The starting design is a 231-residue antibody Fv directed at a gene transfer agent protein from Rhodobacterales.

Target sequence: MISSVSVTVGKKTHKLKCSTLAMADLEEARGENFDVILNQLIVGNQGVKAIIAAWAALLNDGKGVPTEDAAAVLDDLGGYAVAAPYLAQALNKAFPMLQLKTDADDGEDESAEGGDDEGNEVPPVE

Starting design: VH: EVQLVQSGAEVKKPGSSVKVSCKASGGTSKTYYDSWVRQAPGQGLEWMGGILTIFGMPNYAQKFQGRVTITADESTSTAYMELSSLRSEDTAVYYCARRRTLGFTGYIWGQGTLVTVSS VL: NFMLTQPHSVSESPGKTVTISCTRSSGDSSGVFRYWYQQRPGSAPTTVIYRDTERASGVPDRFSGSIDSSSNSASLTISGLKTEDEADYYCQSGDGSTNVEVFGGGTKLTVL

Predicted starting complex, target first:
């Protein structure tokens, strides 16, 4: 089951989900298989239009919104640098193996794997 | 602190292949974008290709398509770049470089591996 | 396909300010990130700027990055120049449709 990411701007809460519908909508809009689209997003060489399109597909709990509305949400958040961690969170929930960085800070990873800073993500039981 | 440690310098004959390794210290299983960049003597940086460490799907510069193979072994935190059909023009320092995805960070760079191609 | 054009060399005196330009040859660069690397002789490159304006860890605040979308360019500005800043500087960007990384030709900074 793919979980949502809640994004609160002021008093409004938006839901992001990389749903099956969102994936299909992106494939149709881009004319590409979703694995190619995902690879391009993750590599991070995409322009603003592609980022707005990704948000438009994932907003409304993965049901999508018009691109103008997605752009407005990004503006309310404070732009791409503030928005990117939420996109990473949504992608991680759909594809847990990715383990994308989900904060904007440039912090170092701990080199020791045991016991003090390890992620606590529980995969879905199927 | 993550460091990238590359395999040692190599001397190769034309027509042969070279495979350079790049091991990340720290052992994290997070997704990275690993690039290979070379620098011929007195020249600038030339991107050869990159790979997302989880997907195993590489991206190659057109100039090297068909001669370069980039792979990643997540279990050992090691990336590899193999360049075939070597020519003297391939004499260069070969760097591996690693960054986070989505543009969160810039690249950290390995120490470089000198590959000399001579008869 | 695009190219990133940098001046071949720049020079300036200690304590002064220098700006290194990086111009993209084609395409809309709005929202496409620029990166800057420093390479001292005999050393591997190190990141100075990522995501257009963000300094990498340990980089002094006298280094700054900026974008000028009207000229399709990025700039690296170094104020309060020190002799240790003498190095080659590369800009880098990418092509999101092909996932190709593109480096500029490099700029040799001399501090005299």
């Amino acid at each position: 089951m793919i979980s949502s990411v809640s994004v609160t701007v002021g008093k409004k809460t938006h839901k992001l989900k990389c749903s099956t519908l969102a994936m299909a909508d992106l494939e149709e809009a881009r004319g590409e298989n979703f694995d190619v689209i995902l690879n391009q997003l993750i590599v991070g060489n995409q322009g603003v239009k592609a980022i707005i399109a990704a948000w438009a597909a994932l907003l409304n709990d993965g049901k999508g919104v018009p691109t103008e509305d997605a752009a407005a949400v990004l503006d309310d958040l404070g732009g791409y640098a503030v928005a990117a961690p939420y996109l990473a969170q949504a992608l991680n929930k759909a594809f847990p193996m990715l383990q994308l960085k989900t904060d904007a800070d440039d912090g170092e990873d701990e080199s020791a794997e045991g016991g003090d800073d390890e992620g606590n993500e529980v995969p879905p039981v199927e | 602190e993550v460091q990238l440690v590359q395999s040692g310098a190599e001397v190769k004959k034309p027509g042969s292949s070279v495979k350079v390794s790049c091991k990340a210290s720290g052992g994290t299983s997070k997704t990275y974008y690993d690039s290979w960049v070379r620098q011929a003597p007195g020249q600038g940086l030339e991107w050869m290709g990159g790979i997302l460490t989880i997907f195993g799907m590489p991206n190659y510069a057109q100039k090297f398509q068909g001669r370069v193979t980039i792979t990643a072994d997540e279990s050992t935190s090691t990336a590899y770049m193999e360049l075939s059909s070597l020519r003297s023009e391939d004499t260069a320092v070969y760097y591996c470089a690693r960054r986070r995805t989505l543009g969160f960070t810039g690249y950290i760079w390995g120490q470089g591996t000198l590959v000399t191609v001579s008869s | 396909n695009f190219m990133l054009t940098q001046p071949h060399s720049v020079s300036e005196s200690p304590g002064k300010t220098v700006t290194i330009s990086c111009t993209r040859s084609s395409g809309d660069s709005s929202g496409v990130f620029r990166y800057w690397y420093q390479q001292r002789p005999g050393s591997a490159p190190t990141t100075v700027i990522y995501r257009d304006t963000e300094r990498a860890s340990g980089v002094p605040d006298r280094f700054s990055g900026s974008i000028d979308s009207s000229s399709n360019s990025a700039s690296l500005t170094i104020s309060g120049l020190k002799t240790e800043d003498e190095a080659d500087y590369y800009c880098q960007s990418g092509d999101g449709s092909t996932n190709v990384e593109v480096f500029g030709g490099g700029t040799k900074l001399t501090v005299l």

Every structure and every shift in binding here comes from computation, not measurement. Residues are numbered sequentially along each chain, not by an antibody scheme.

In the starting complex, CDR-H2 rests on target Asn39, Ile42 and Val43 and reaches Met97 and Leu98. From CDR-H3, heavy-chain Arg99 and Leu102 hydrogen-bond to the backbone of target Val43 and Ile42, respectively, while heavy-chain Phe104 covers target Ala84 and Pro85. CDR-H1 runs beside target Leu98 to Leu100, and CDR-L3 makes hydrogen bonds to target Asn39, Gln40, Asn45 and Gln46. Each variant is built on the parent sequence, meaning the best design so far, and compared with it.

## Light-chain G96Y

Light-chain G96Y weakens predicted affinity for the target. In CDR-L3, the glycine backbone hydrogen-bonds to target Asn45 and Gln46. Tyrosine gives up both bonds to lie against target Gln46 and Gly47, and in the shifted pose light-chain Asn99 loses its bond to target Asn39. The ring seems a poor trade for the close backbone approach that glycine allows, and the change is dropped.

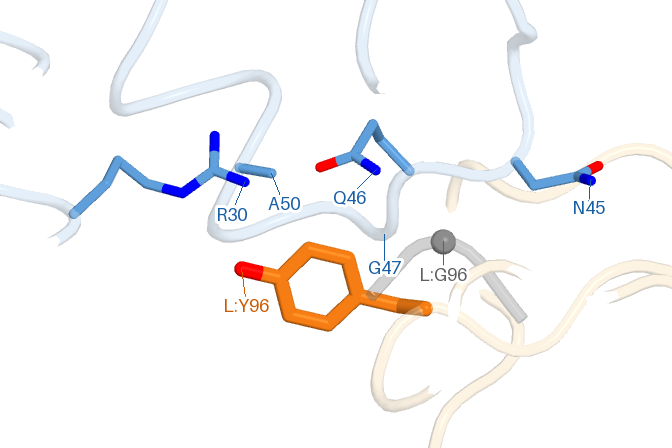
Light-chain G96Y near target Asn45, Gln46 and Gly47, with the old side chain in gray, the new one in orange and target residues in blue. Each close-up shows one of several predicted models, with close polar atoms joined by dashes; some don't hold up in repeat predictions, and the text doesn't count them.

## Light-chain G94H

The light-chain G94H variant, modelled against the target, shows a large loss in affinity. This CDR-L3 glycine only grazes target Asn45. With histidine, the complex cannot be placed reliably, so there are no new contacts to read. There may simply be no room for a ring here. Glycine stays.

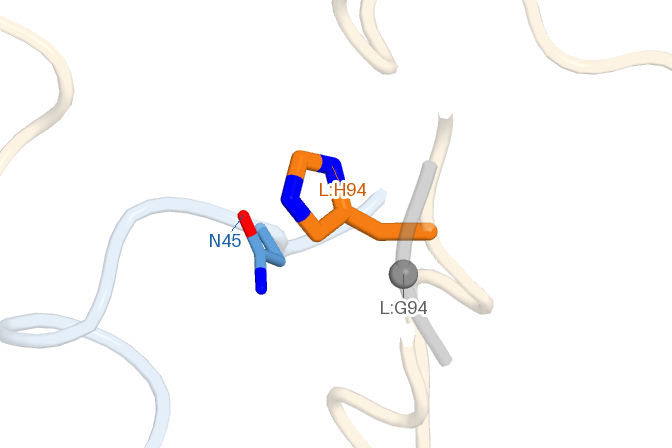
Light-chain G94H beside target Asn45.

## Light-chain G31S

Against the parent sequence, the light-chain G31S variant wins on predicted affinity. The glycine, in CDR-L1, brushes target Gln46, Gly47 and Val48, and serine makes similarly faint contact with the last two. The pose shifts, and heavy-chain Phe55 leaves target Asn39. These contacts do not explain the gain, though serine might make the loop less flexible. G31S joins the parent sequence.

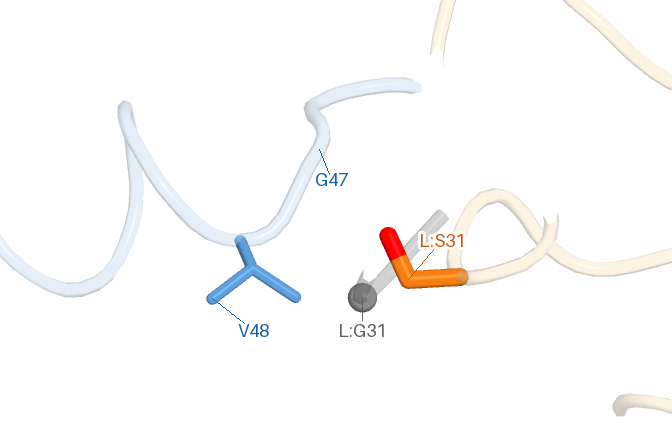
Light-chain G31S beside target Gly47 and Val48.

## Heavy-chain T101L

After heavy-chain T101L, the binder is expected to hold the target more loosely than the parent sequence does. Both threonine and leucine at this CDR-H3 position sit against target Ile42 and Leu100. The pose moves, however, breaking the hydrogen bonds from heavy-chain Leu102 to target Tyr80 and from light-chain Glu101 to target Asn45, although heavy-chain Phe104 picks up target Ala88. The larger side chain probably displaces its neighbours without finding new partners. Threonine stays.

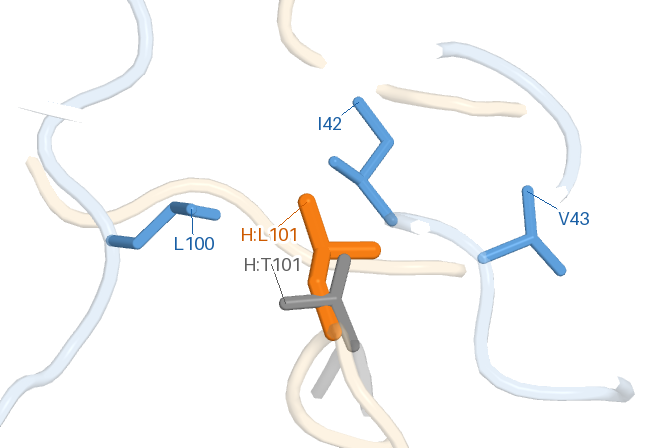
Heavy-chain T101L with target Ile42, Val43 and Leu100.

## Heavy-chain T101F

Heavy-chain T101F leaves the Fv a much weaker predicted binder. Where threonine fits against target Ile42 and Leu100, phenylalanine yields no dependable model of the complex. Together with the leucine result, this suggests a site that is hydrophobic but short of space, though the loss of threonine's hydroxyl could also matter. The change is dropped.

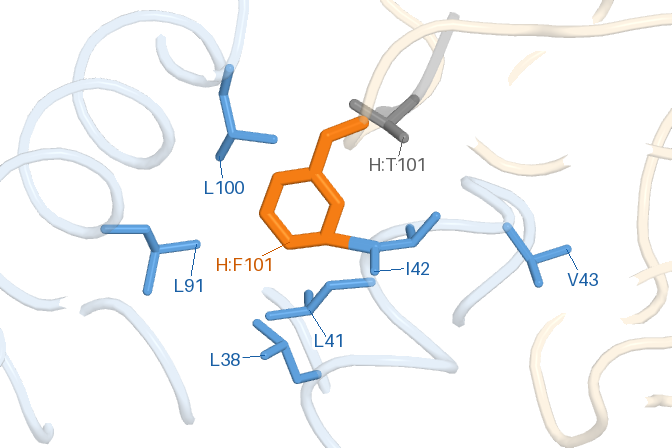
Heavy-chain T101F among target Leu38, Leu41, Ile42, Val43, Leu91 and Leu100.

## Heavy-chain R99N

Heavy-chain R99N sharply weakens computed affinity. The CDR-H3 arginine both rests on target Val43 and hydrogen-bonds to its backbone, while asparagine keeps only the bond. As the pose shifts, heavy-chain Leu52 leaves target Val43, heavy-chain Phe55 leaves target Leu98, and light-chain Gly96 loses its backbone bond with target Asn45. New CDR-L1 contacts, including a salt bridge from light-chain Asp28 to target Lys49, do not compensate. Arginine's length appears to help seat the surrounding loops, and it is retained.

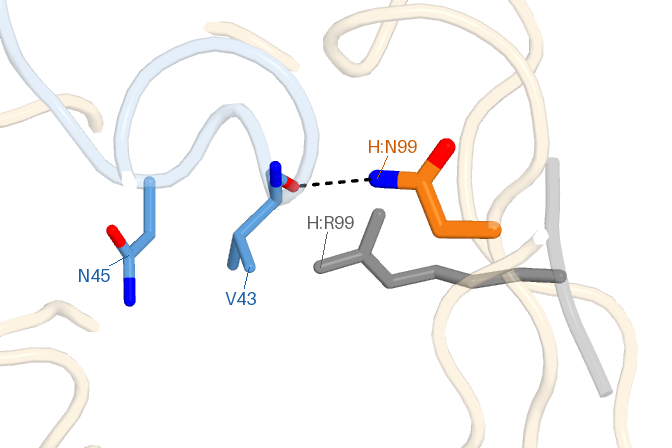
Heavy-chain R99N with target Val43 and Asn45.

## Light-chain E101Q

For the light-chain E101Q variant, the prediction is a large loss in affinity. The CDR-L3 glutamate hydrogen-bonds to target Asn45, which glutamine hardly reaches. The binder shifts, gaining CDR-L1 bonds to target Gly47 and Lys49 but losing the backbone bond between light-chain Gly96 and target Asn45. Since the two side chains are nearly the same size, the carboxylate, a stronger hydrogen-bond acceptor, is probably what matters. Glutamate stays.

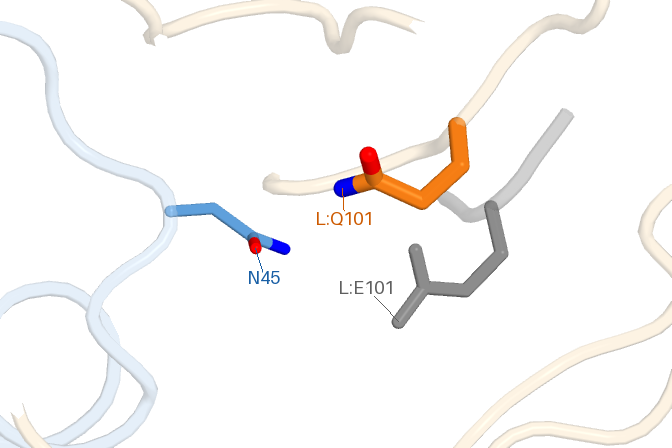
Light-chain E101Q beside target Asn45.

## Heavy-chain L102I

Compared with the parent sequence, the heavy-chain L102I variant loses on modelled affinity. The CDR-H3 leucine touches target Ala88, and its backbone bonds to target Ile42 and Tyr80. Isoleucine keeps the Ile42 bond and touches target Leu41, Ile42, Ala84, Leu87 and Ala88, but loses the Tyr80 bond. In the altered pose, heavy-chain Phe104 also lifts off target Ala84 and Pro85. Branching next to the backbone may reshape the loop at a cost that wider packing cannot repay. Leucine is kept.

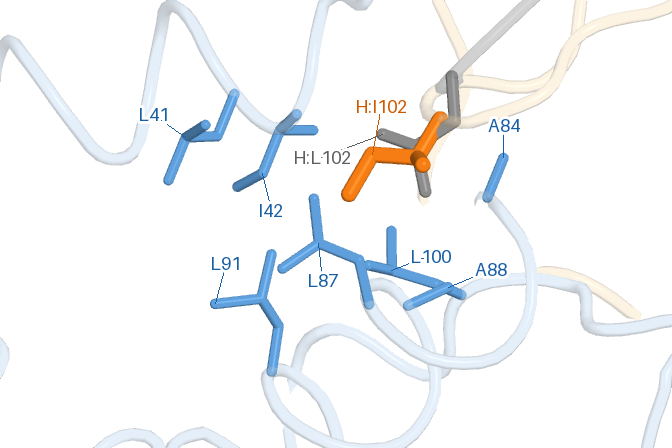
Heavy-chain L102I among target Leu41, Ile42, Ala84, Leu87 and Ala88.

## Heavy-chain F104K

Heavy-chain F104K makes the Fv a far weaker binder in the prediction. This CDR-H3 phenylalanine lies on target Ala84, Pro85 and Lys101, and with lysine no trustworthy binding geometry emerges. A flexible, charged side chain is likely a poor substitute for a ring on a largely nonpolar patch beside a target lysine. The change is dropped.

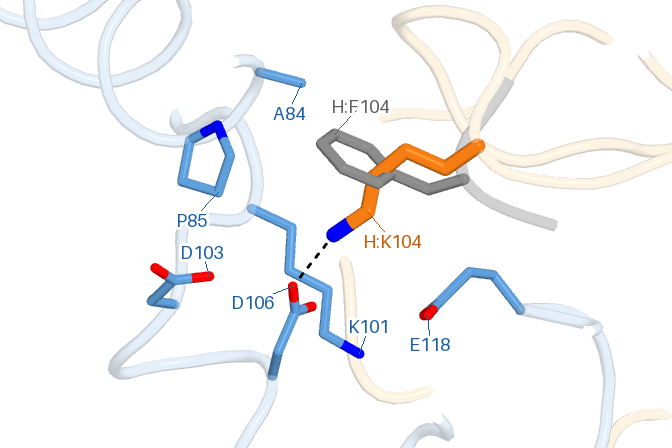
Heavy-chain F104K with target Ala84, Pro85, Lys101 and Asp103.

## Heavy-chain F55L

Heavy-chain F55L improves predicted affinity for the target. In CDR-H2, phenylalanine contacts target Leu38, Ile42 and Leu98, whereas leucine settles on target Met97 and Leu98. The pose adjusts: heavy-chain Thr31 gains a backbone bond with target Gln99, heavy-chain Ile54 meets the same residue, and heavy-chain Leu102 reaches target Leu41, while heavy-chain Leu52 leaves target Asn39. A smaller side chain that is still hydrophobic may let the heavy chain sit closer along target Met97 to Gln99. F55L is carried forward with light-chain G31S.

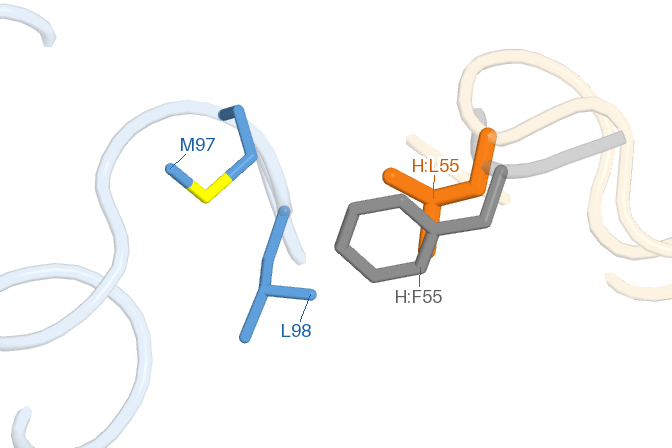
Heavy-chain F55L with target Met97 and Leu98, the old binder overlaid on the new pose.

## Heavy-chain T31N

After heavy-chain T31N, the binder is predicted to grip the target much more loosely than the parent sequence does. The CDR-H1 threonine hydrogen-bonds to the backbone of target Leu98, pairs backbone to backbone with Gln99 and touches Leu100. Asparagine still touches target Leu100 and bonds to the Gln99 backbone, but loses the Leu98 bond and the backbone pairing as the pose shifts. Threonine's short hydroxyl-bearing side chain probably sets the spacing between the two backbones. It stays.

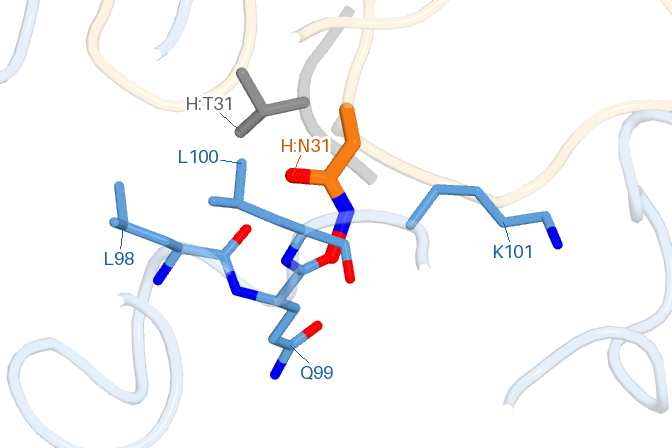
Heavy-chain T31N along target Leu98 to Lys101, the old binder overlaid on the new pose.

## Heavy-chain T101L on the F55L background

The heavy-chain T101L variant, now modelled with F55L in place, shows a large loss in affinity. Leucine again touches target Ile42 and Leu100, as threonine does. The pose shifts and some packing is gained elsewhere, but heavy-chain Thr31 loses its backbone bond with target Gln99 and its contact with Leu100, and heavy-chain Leu52 leaves target Val43. On both backgrounds, added bulk here seems to disturb hydrogen bonds made by other residues. The change is dropped.

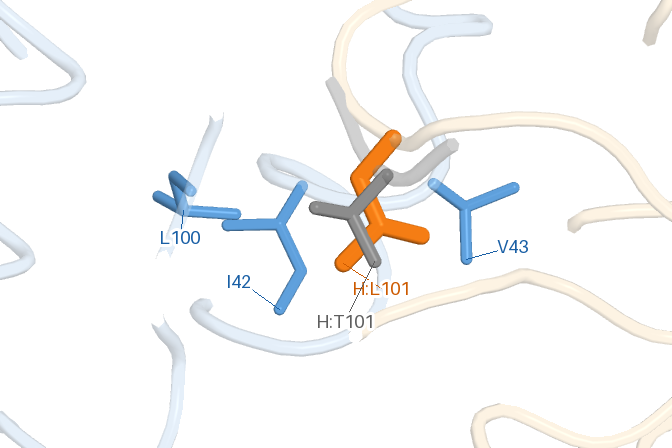
Heavy-chain T101L with target Ile42, Val43 and Leu100, the old binder overlaid on the new pose.

## Light-chain S97H

Against the parent sequence, the light-chain S97H variant roughly ties on predicted affinity. This CDR-L3 position bonds to target Gln40 through its backbone with either residue, which probably explains the tolerance. Heavy-chain Leu102 and light-chain Arg51 lose their contacts with target Tyr80, at no evident cost. With nothing gained, serine stays.

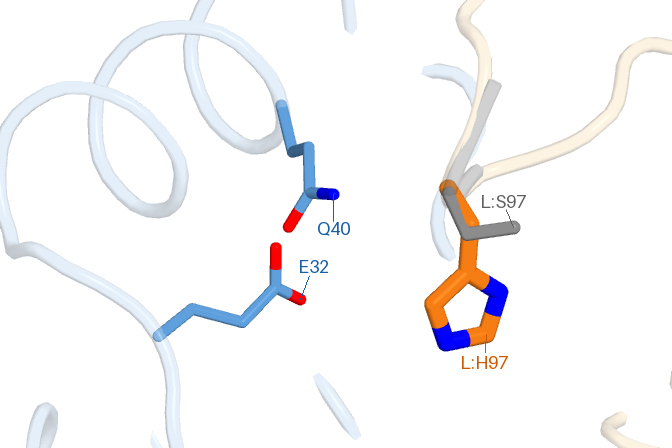
Light-chain S97H with target Glu32 and Gln40, the old binder overlaid on the new pose.

## Light-chain N99V

With light-chain N99V, the binder is expected to hold on far more loosely than the parent sequence. The CDR-L3 asparagine hydrogen-bonds to target Asn39 and rests on Gln40 and Val43. Valine keeps the packing but cannot make the side-chain bond. Its backbone now bonds to target Asn45, and heavy-chain Asn59 to target Asn39, but light-chain Gly96 and Glu101 both lose their bonds to target Asn45. The rearranged polar network appears to be a poor replacement, and asparagine is kept.

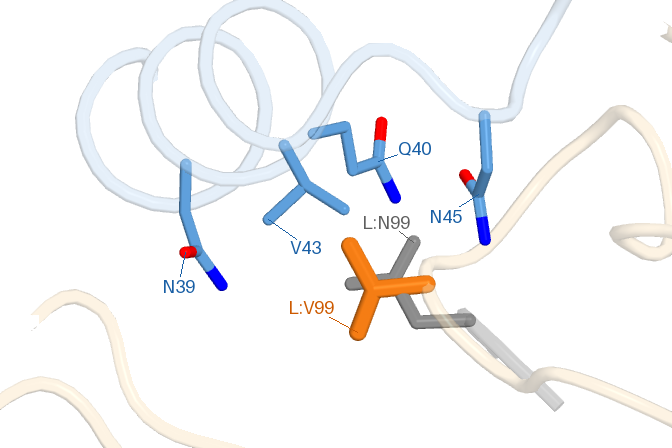
Light-chain N99V with target Asn39, Gln40, Val43 and Asn45.

## Heavy-chain R100G

Heavy-chain R100G leaves the Fv about as good a predicted binder as before. The CDR-H3 arginine forms a salt bridge with target Asp103 but also lies against the positively charged target Lys101. Glycine makes no lasting target contact, and the pose shifts. Attraction and repulsion may nearly cancel, so that removing both costs little. The parent sequence keeps arginine.

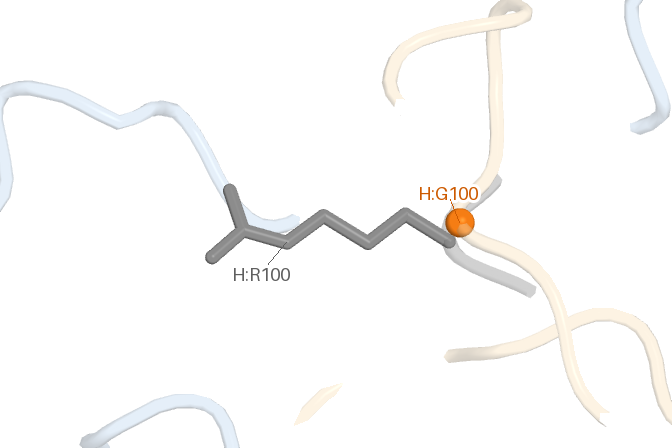
Heavy-chain R100G, the old binder overlaid on the new pose, with no target residue near enough to draw.

## Heavy-chain T31Y

Heavy-chain T31Y greatly weakens modelled affinity. Tyrosine spreads over target Gln99, Leu100 and Lys101 but loses threonine's hydrogen bonds to the backbone of target Leu98 and Gln99. As with asparagine, the shifted pose takes heavy-chain Ile54, Thr101 and Leu102 off target Gln99, Leu100 and Leu41, respectively. Both results point to a position that needs precise hydrogen-bond geometry more than added surface. Threonine stays.

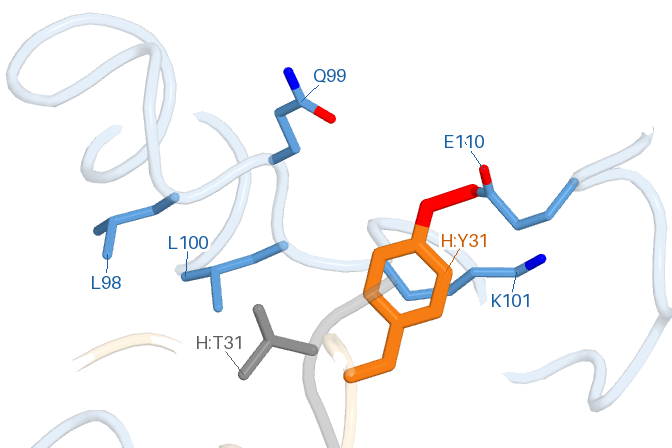
Heavy-chain T31Y along target Leu98, Gln99, Leu100 and Lys101.

## Light-chain N99I

The light-chain N99I variant shows a large computed loss in affinity. Isoleucine touches target Asn39, Gln40 and Val43 but lacks asparagine's hydrogen bond to Asn39. The pose shifts, and heavy-chain Thr31 loses its backbone pairing with target Gln99. Valine and isoleucine both preserve local packing, so the missing amide is the likely cause, though their shared branching could contribute. The change is dropped.

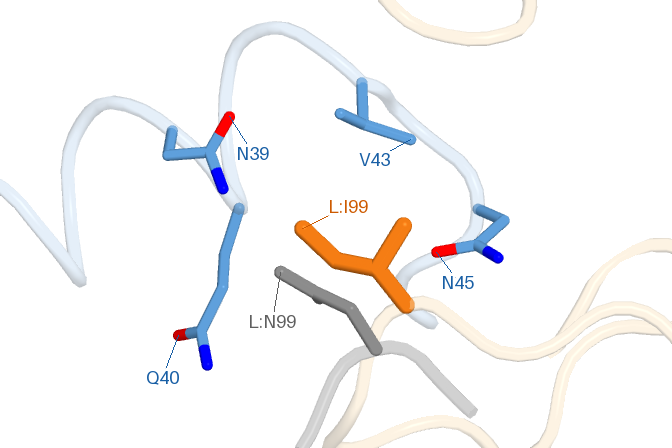
Light-chain N99I with target Asn39, Gln40, Val43 and Asn45.

## The final design

The best design combines light-chain G31S + heavy-chain F55L and is predicted to bind far better than the starting design. In its confidently modelled interface, light-chain Ser31 makes backbone hydrogen bonds with target Gly47 and Val48, which it only brushes when first introduced.

Final sequence: VH: EVQLVQSGAEVKKPGSSVKVSCKASGGTSKTYYDSWVRQAPGQGLEWMGGILTILGMPNYAQKFQGRVTITADESTSTAYMELSSLRSEDTAVYYCARRRTLGFTGYIWGQGTLVTVSS VL: NFMLTQPHSVSESPGKTVTISCTRSSGDSSSVFRYWYQQRPGSAPTTVIYRDTERASGVPDRFSGSIDSSSNSASLTISGLKTEDEADYYCQSGDGSTNVEVFGGGTKLTVL

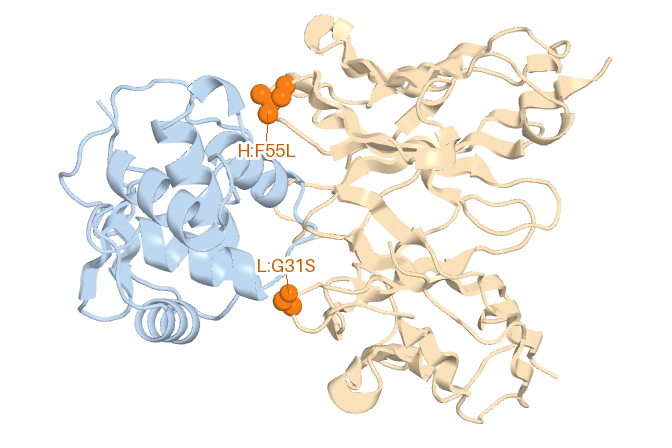
The whole final complex, with the target in pale blue, the binder in pale orange and the side chains that differ from the start as orange spheres.

## What this target wants from a binder

The predictions favor a binder that hydrogen-bonds to the target backbone along Ile42 to Val48 and at Leu98 and Gln99, supported by closely fitted hydrophobic packing. On the heavy chain, they favor threonine at 31 beside target Leu98 and Gln99, leucine over phenylalanine at 55 against target Met97 and Leu98, and a long arginine at 99 across target Val43. Further along CDR-H3, they prefer a small threonine at 101, leucine over isoleucine at 102, and phenylalanine over lysine at 104, on target Ala84.

On the light chain, they favor serine over glycine at 31, glycine at 94 and 96, an asparagine amide at 99 for target Asn39, and a carboxylate at 101 for target Asn45. Light-chain 97 and heavy-chain 100 each tolerate the one replacement tried.

The predictions argue against rings at the CDR-L3 glycines, larger side chains at heavy-chain 31 and 101, a positive charge at heavy-chain 104, and nonpolar replacements for light-chain Asn99. On this surface, wider packing generally fails to raise predicted affinity when it comes at the expense of existing hydrogen bonds.